The starting design is a 78-residue minibinder that lays two helices across the strands and loops of a GFA family protein from Alphaproteobacteria.

Target sequence: MRTRRVSVIFGGEEMEIHEGGCLCGQVRFRTAGQPLRVTICHCRFCQKATGSAYMVEPIFNAGDLAITAGAPKTFDRVSEGSGQAVHVHFCARCGTKLWLSFDRFADVVGVYAGVFDDPCWFEISPATARHIFVDAAREDSVLPPGFPVYRQHAVTNDGAPCEATVHDGFHLVGRGGR

Starting binder: NDPEIAKDVRHLLQVLKKILKKVVEGAKNGMDPALVRKKKQDIINAIKQLMRQANDDAKHDPVIKKLVDELKALLKKL

The predicted pose of the binder on its target:
């Protein structure tokens, strides 16, 4: 039996609430509305942070995320390349990583997609998502056709767009991120 | 008396307040007046939708009643 939920249409789009939390249930959160975008990041930080090949990272306005139970702890990391701090929010009890926040981009958070109760509720498509840091991807990764792909960052340190590659078919990354 | 309803309404109310703050700042900083009017109307419509979904619950739940009163107060500012 599903619990009744509240949502609104804002600007022609449904602003739904979606919930998530850590493995042990101590930390819970909610988001409102659709992600601004989905970043699929293959960098070494994201590989280590997830313990996986890449991070699927739906991005939200920071104000659209609310903690509903418990409180996460943070691990703070300063990137040597950019000098920018990234904050990993995680459950201190079970270790589940929940979302990232950024000193450079204080208005947004990046949620670890797998911590949503329904991890497929948002769309991943060429219109909504992009692959970044493919230079660091596992060589056996296969990239789907149509998606914007970036060897490193999608934007410069000044925020200017970088040039994307879009493959016509499934693309095996291979040695050297090709 | 569903605590998830109160949490949903509270969260969406907070989001709408944040959007309104951005619209007010945008208007001060030269945002297109037509866009300001459209965004304010979108906020009004969202508040009314929230009130319609929560009004029956508010009859029996004082927490939700307070949230509906906050929605009414926000609506009057628009």
């Amino acid at each position: 039996m599903r619990t009744r939920r509240v949502s609104v249409i804002f600007g022609g789009e449904e602003m739904e609430i979606h919930e998530g939390g850590c493995l042990c249930g101590q930390v819970r959160f909610r988001t409102a509305g659709q992600p601004l975008r989905v970043t699929i990041c293959h960098c070494r930080f994201c590989q280590k942070a997830t313990g996986s090949a890449y991070m699927v990272e739906p991005i939200f306005n920071a104000g659209d995320l609310a903690i509903t139970a418990g409180a996460p702890k943070t691990f703070d990391r300063v990137s040597e390349g950019s000098g920018q701090a990234v904050h990993v929010h995680f459950c201190a009890r079970c270790g589940t990583k929940l979302w990232l926040s950024f000193d450079r981009f204080a208005d947004v958070v990046g949620v670890y997609a797998g911590v949503f109760d329904d991890p497929c509720w948002f769309e991943i498509s060429p219109a909504t998502a992009r692959h970044i840091f493919v230079d660091a991807a596992r060589e056996d990764s296969v990239l789907p056709p149509g998606f914007p792909v970036y060897r490193q960052h999608a934007v410069t340190n000044d925020g200017a767009p970088c040039e994307a590659t879009v493959h016509d078919g499934f693309h095996l990354v291979g040695r050297g991120g090709r | 008396n569903d605590p998830e309803i109160a949490k949903d309404v509270r969260h969406l109310l907070q989001v709408l307040k944040k959007i309104l703050k951005k619209v007010v700042e945008g208007a001060k900083n030269g945002m297109d007046p037509a866009l300001v009017r459209k965004k304010k109307q979108d906020i009004i419509n969202a508040i009314k939708q929230l009130m319609r979904q929560a009004n029956d619950d508010a009859k029996h739940d004082p927490v939700i009643k307070k949230l509906v009163d906050e929605l009414k107060a926000l609506l009057k500012k628009l």

All structures and outcomes here are model predictions, so experiments might tell a different story.

On the binder's first helix, Asp8 pairs with target arginines, while His11 and Leu12 sit against the target's Ile17 and its neighbours. The second helix follows the target from Arg4 to Phe10. Each mutant is made from the best design so far, called the template, and compared with it.

His11→Tyr, on the first helix, gives a poorer predicted binder. Histidine nestles among the target's Ile17, Arg30, Thr31, Ala32 and Ala66 and hydrogen-bonds to the Asp64 backbone. The mutant cannot be placed reliably, perhaps because a hydroxyl-tipped ring is too long for this site.

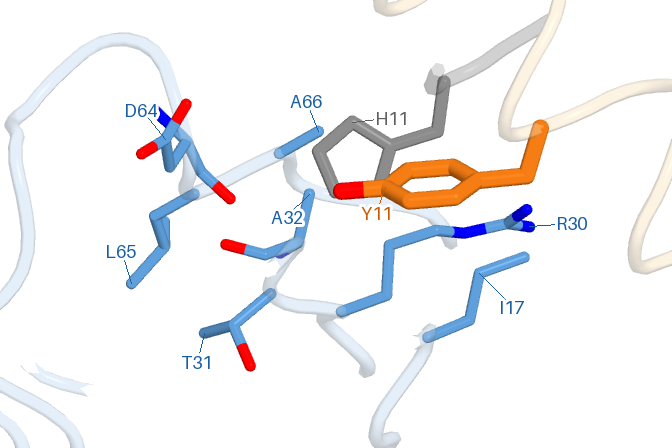
His11→Tyr near target Ile17, Arg30 and Asp64, with the old side chain gray, the new one orange and target residues blue. Only one of the repeated predictions is pictured each time, with dashes for its possible hydrogen bonds; the description keeps to bonds found in a majority of the models.

Asp8→Trp weakens the modelled interaction. Aspartate forms salt bridges with the target's Arg5 and Arg30 and a hydrogen bond to the Val6 backbone. A bulky, neutral ring cannot replace those charge pairs, which may be why no dependable binding arrangement emerges.

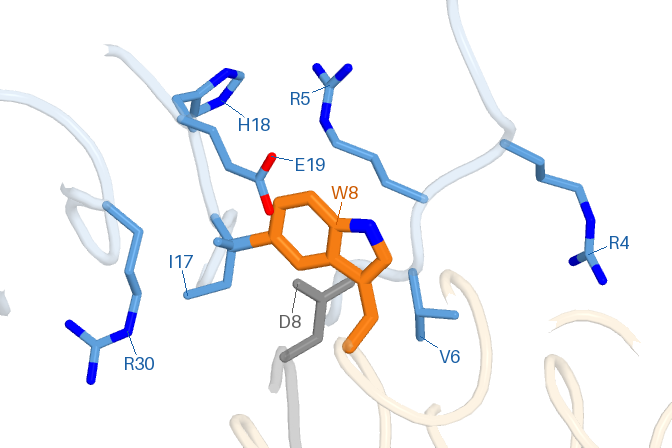
Asp8→Trp beside target Arg5, Val6 and Arg30.

Glu4→Ala leaves the design about as likely to bind, by the model. Alanine still touches the target's Thr3, but sheds both a salt bridge to Arg30 and a like-charge encounter with Glu19. The lost attraction and repulsion may roughly cancel.

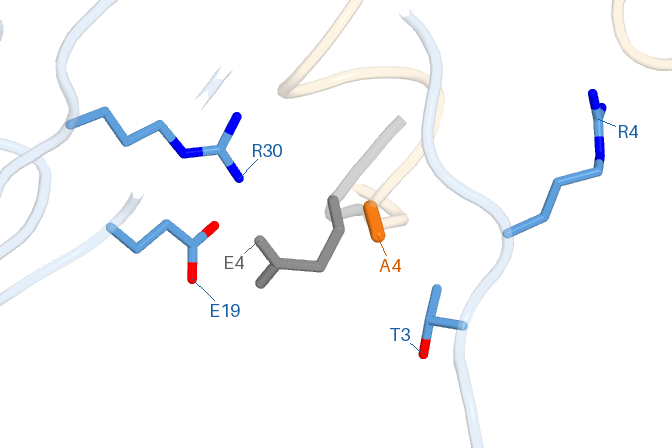
Glu4→Ala with target Thr3, Glu19 and Arg30.

His11→Phe makes a far better predicted binder, which becomes the template. Phenylalanine rests against the same target residues as histidine, without the hydrogen bond to Asp64. A nonpolar ring probably suits the greasy surface of Ile17, Ala32 and Ala66 better. The binder's Glu4 and Asp8 also gain salt bridges to the target's Arg2.

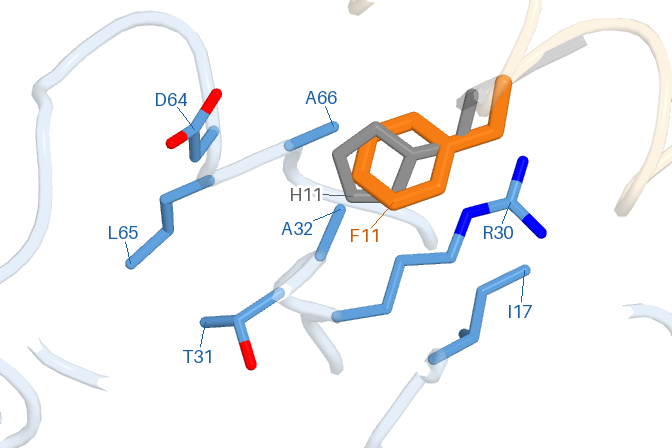
His11→Phe among target Ile17, Arg30, Thr31, Ala32 and Ala66.

With Glu4→Met, the modelled interaction is about unchanged. Methionine trades the salt bridge to the target's Arg2 for contact with Thr3 and Arg5, and binder Asp8 loses its pairings with Arg2 and Arg30. A charge at position 4 appears dispensable, though the template keeps glutamate.

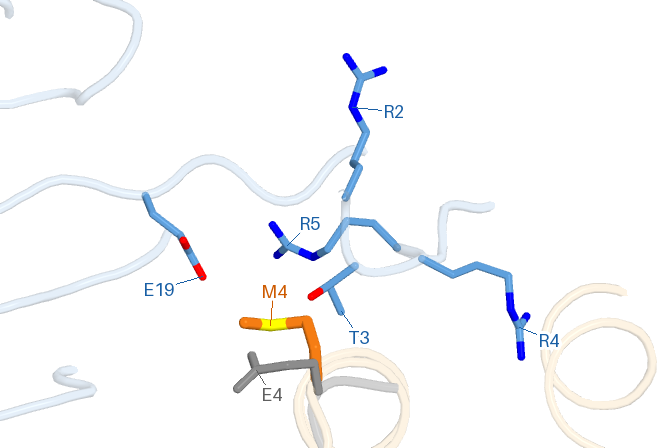
Glu4→Met near target Arg2, Thr3 and Arg5.

The Phe11→Asp mutant is inferior by the score. Aspartate still reaches the target's Ile17 and Arg30, but leaves Thr31, Ala32 and Ala66 and brings a negative charge near Glu19. Reduced packing and repulsion probably both contribute.

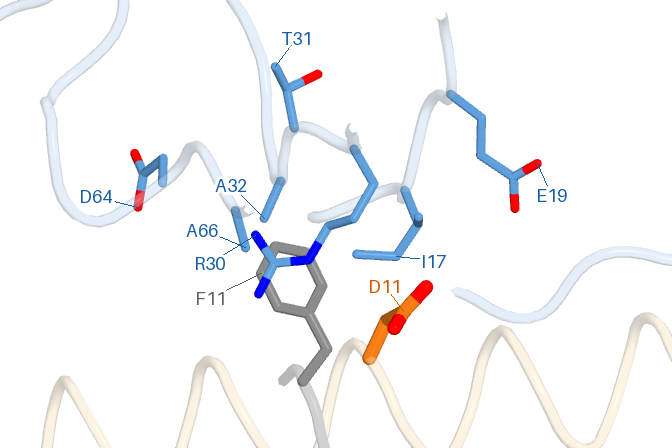
Phe11→Asp with target Ile17, Glu19 and Arg30.

On the second helix, Ile43→Phe strengthens the modelled interaction and is carried forward. Isoleucine leans on the target's Phe10, whereas the new ring only grazes it, so direct contact does not explain the gain. The effect may be indirect: binder Leu12 now reaches target Ser7, and binder Leu16 reaches target Met15.

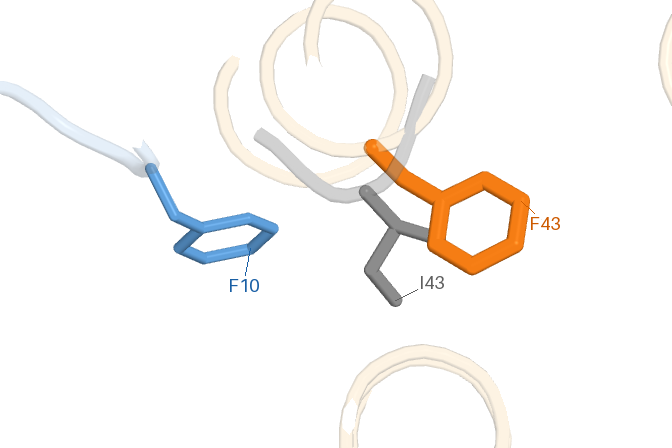
Ile43→Phe beside target Phe10.

Lys18→Ser, back on the first helix, is about level by the score, and lysine stays. Its hydrogen bond to the target's Gly63 backbone gives way to a faint contact, while binder Lys7 and Asp8 regain polar links to target Arg30. Either these compensate or the original bond matters little.

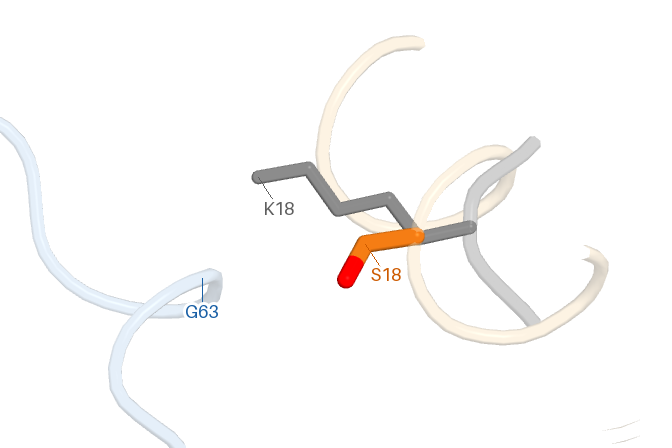
Lys18→Ser next to target Gly63.

Leu12→Gln makes the design far less likely to bind, by the model. Leucine sits against the target's Val6, Ser7, Met15 and Ile17, a mostly hydrophobic patch. With glutamine the complex has no convincing geometry, plausibly because burying a polar amide there is costly.

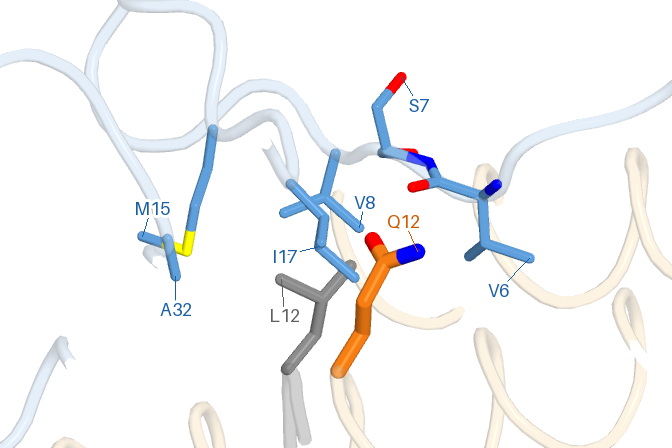
Leu12→Gln, overlaid on the template's pose, among target Val6, Ser7, Met15 and Ile17.

The reversal Phe11→His gives a far poorer predicted binder. Histidine recovers its hydrogen bond to the target's Asp64 backbone but loses touch with Ala66. Even restored salt bridges from binder Glu4 and Asp8 to target Arg30 fail to compensate, supporting the idea that this site prefers a nonpolar ring.

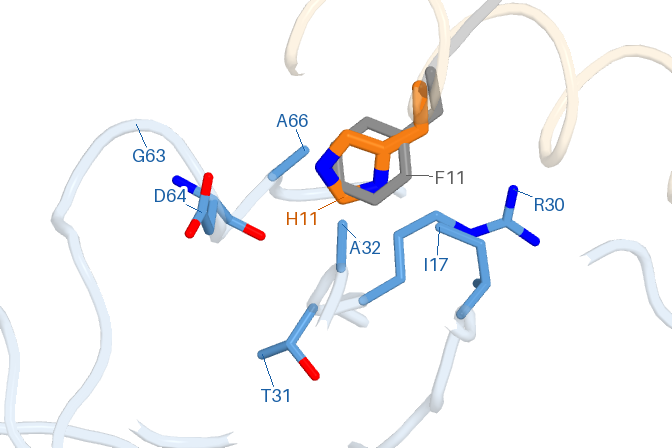
Phe11→His with target Ile17, Arg30, Asp64 and Ala66.

After Lys7→Tyr, the modelled interaction gets much weaker. Both side chains merely brush the target's Arg30, so local contacts offer little explanation. Nearby losses may matter: binder Glu4 and Asp8 give up contacts with target Arg2, and binder Ile5 with target Arg4, although Glu4 gains a salt bridge to target Arg5.

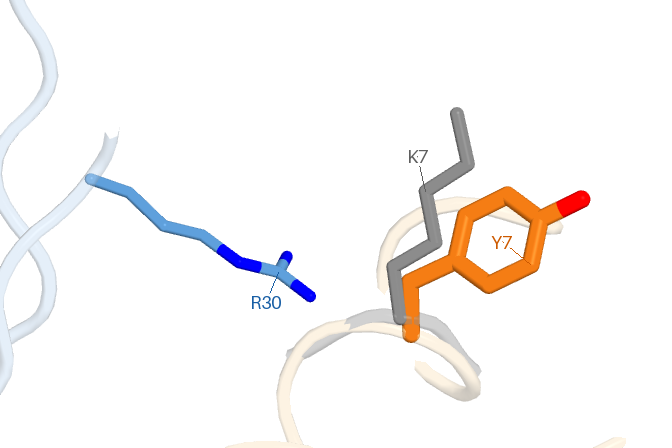
Lys7→Tyr beside target Arg30.

Lys7→Ser is superior by the score and joins the template. Where lysine hardly engages the target's Arg30, serine hydrogen-bonds to it. A small hydroxyl side chain seems to suit this spot, and removing a positive charge near arginine may also help.

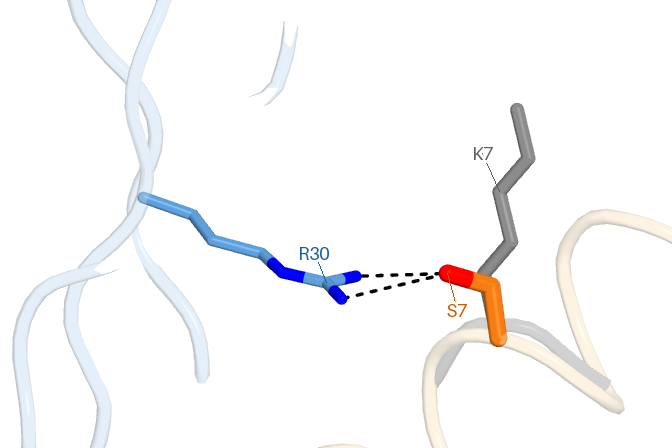
Lys7→Ser beside target Arg30.

Gln49→His, on the second helix, is less likely to bind, by the model. Both residues lie against the target's Val8 and Ile9 and hydrogen-bond to the Ile9 backbone. The cost may come from shifts elsewhere: despite some new contacts, binder Leu12 and Leu16 both lose target Met15.

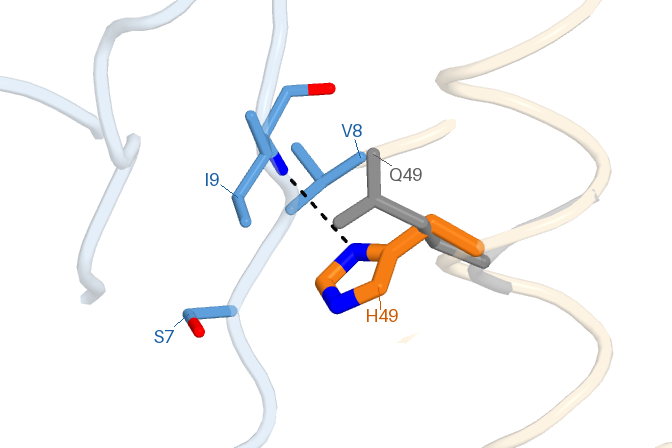
Gln49→His along target Ser7, Val8 and Ile9.

Val15→Met, on the first helix, is far inferior by the score. Valine touches the target's Met15 and Asp64, and the new methionine keeps both and adds Ala32. The contacts alone do not account for the drop, but a longer, more flexible chain may fit this space poorly.

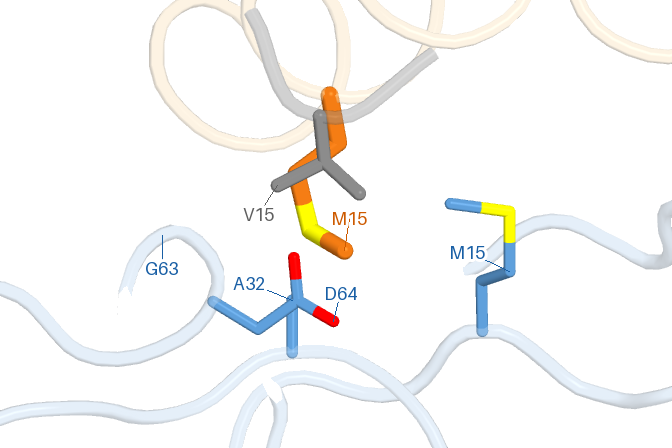
Binder Val15→Met near target Met15, Ala32 and Asp64.

Asp42→Asn yields a poorer predicted binder. Either side chain touches the target's Phe10 and Gly11, and aspartate has no salt bridge to the target to lose. The cause is unclear, though the binder's first helix drops contacts with target Arg2, Arg4 and Ser7.

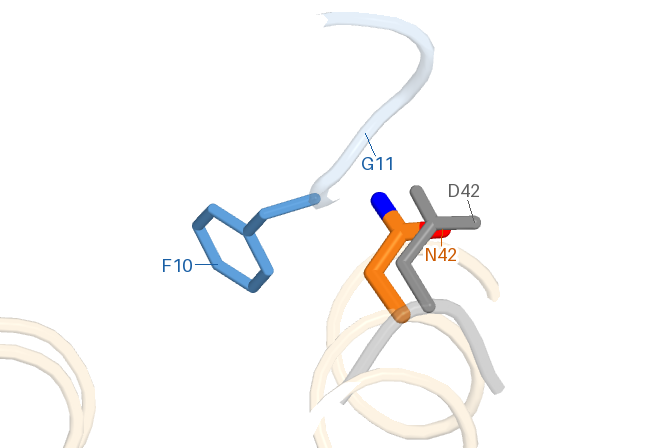
Asp42→Asn next to target Phe10 and Gly11.

The reversal Phe43→Ile leaves the modelled interaction about the same, so phenylalanine remains. Isoleucine regains contact with the target's Phe10, while binder Leu12 loses target Ser7 and binder Leu16 loses target Met15. Phenylalanine's earlier advantage therefore looks uncertain or dependent on the surrounding sequence.

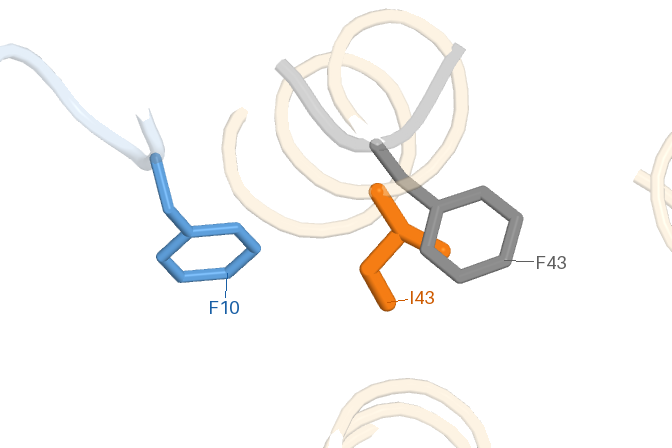
Phe43→Ile beside target Phe10.

The best design overall carries Lys7→Ser/His11→Phe/Ile43→Phe. It is a far better predicted binder than the start, with a confidently modelled interface.

Final binder: NDPEIASDVRFLLQVLKKILKKVVEGAKNGMDPALVRKKKQDFINAIKQLMRQANDDAKHDPVIKKLVDELKALLKKL

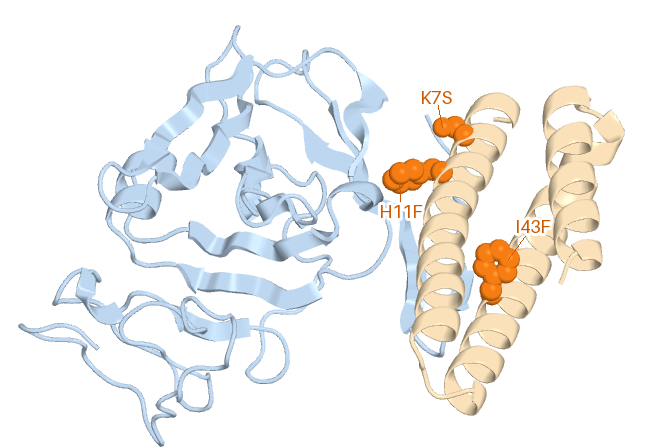
The whole final complex, with the target pale blue, the binder pale orange and the Lys7→Ser/His11→Phe/Ile43→Phe side chains as orange spheres.

For this target, the predictions favor a hydrophobic centre on the binder's first helix: Phe11 over the target's Ile17, Ala32 and Ala66, Leu12 against its Val6, Met15 and Ile17, and a compact valine at binder position 15. Beside that centre they favor polar partners for the target's arginines, namely an acidic Asp8 and a small, hydrogen-bonding Ser7. On the second helix, Asp42 and Gln49 are preferred to the replacements tried. Binder positions 4 and 18 appear tolerant, and position 43 accepts phenylalanine or isoleucine.

The predictions argue against polar or charged groups at binder position 11, even tyrosine's hydroxyl, and against a polar amide at 12, large rings at 7 and 8, and a longer chain at 15.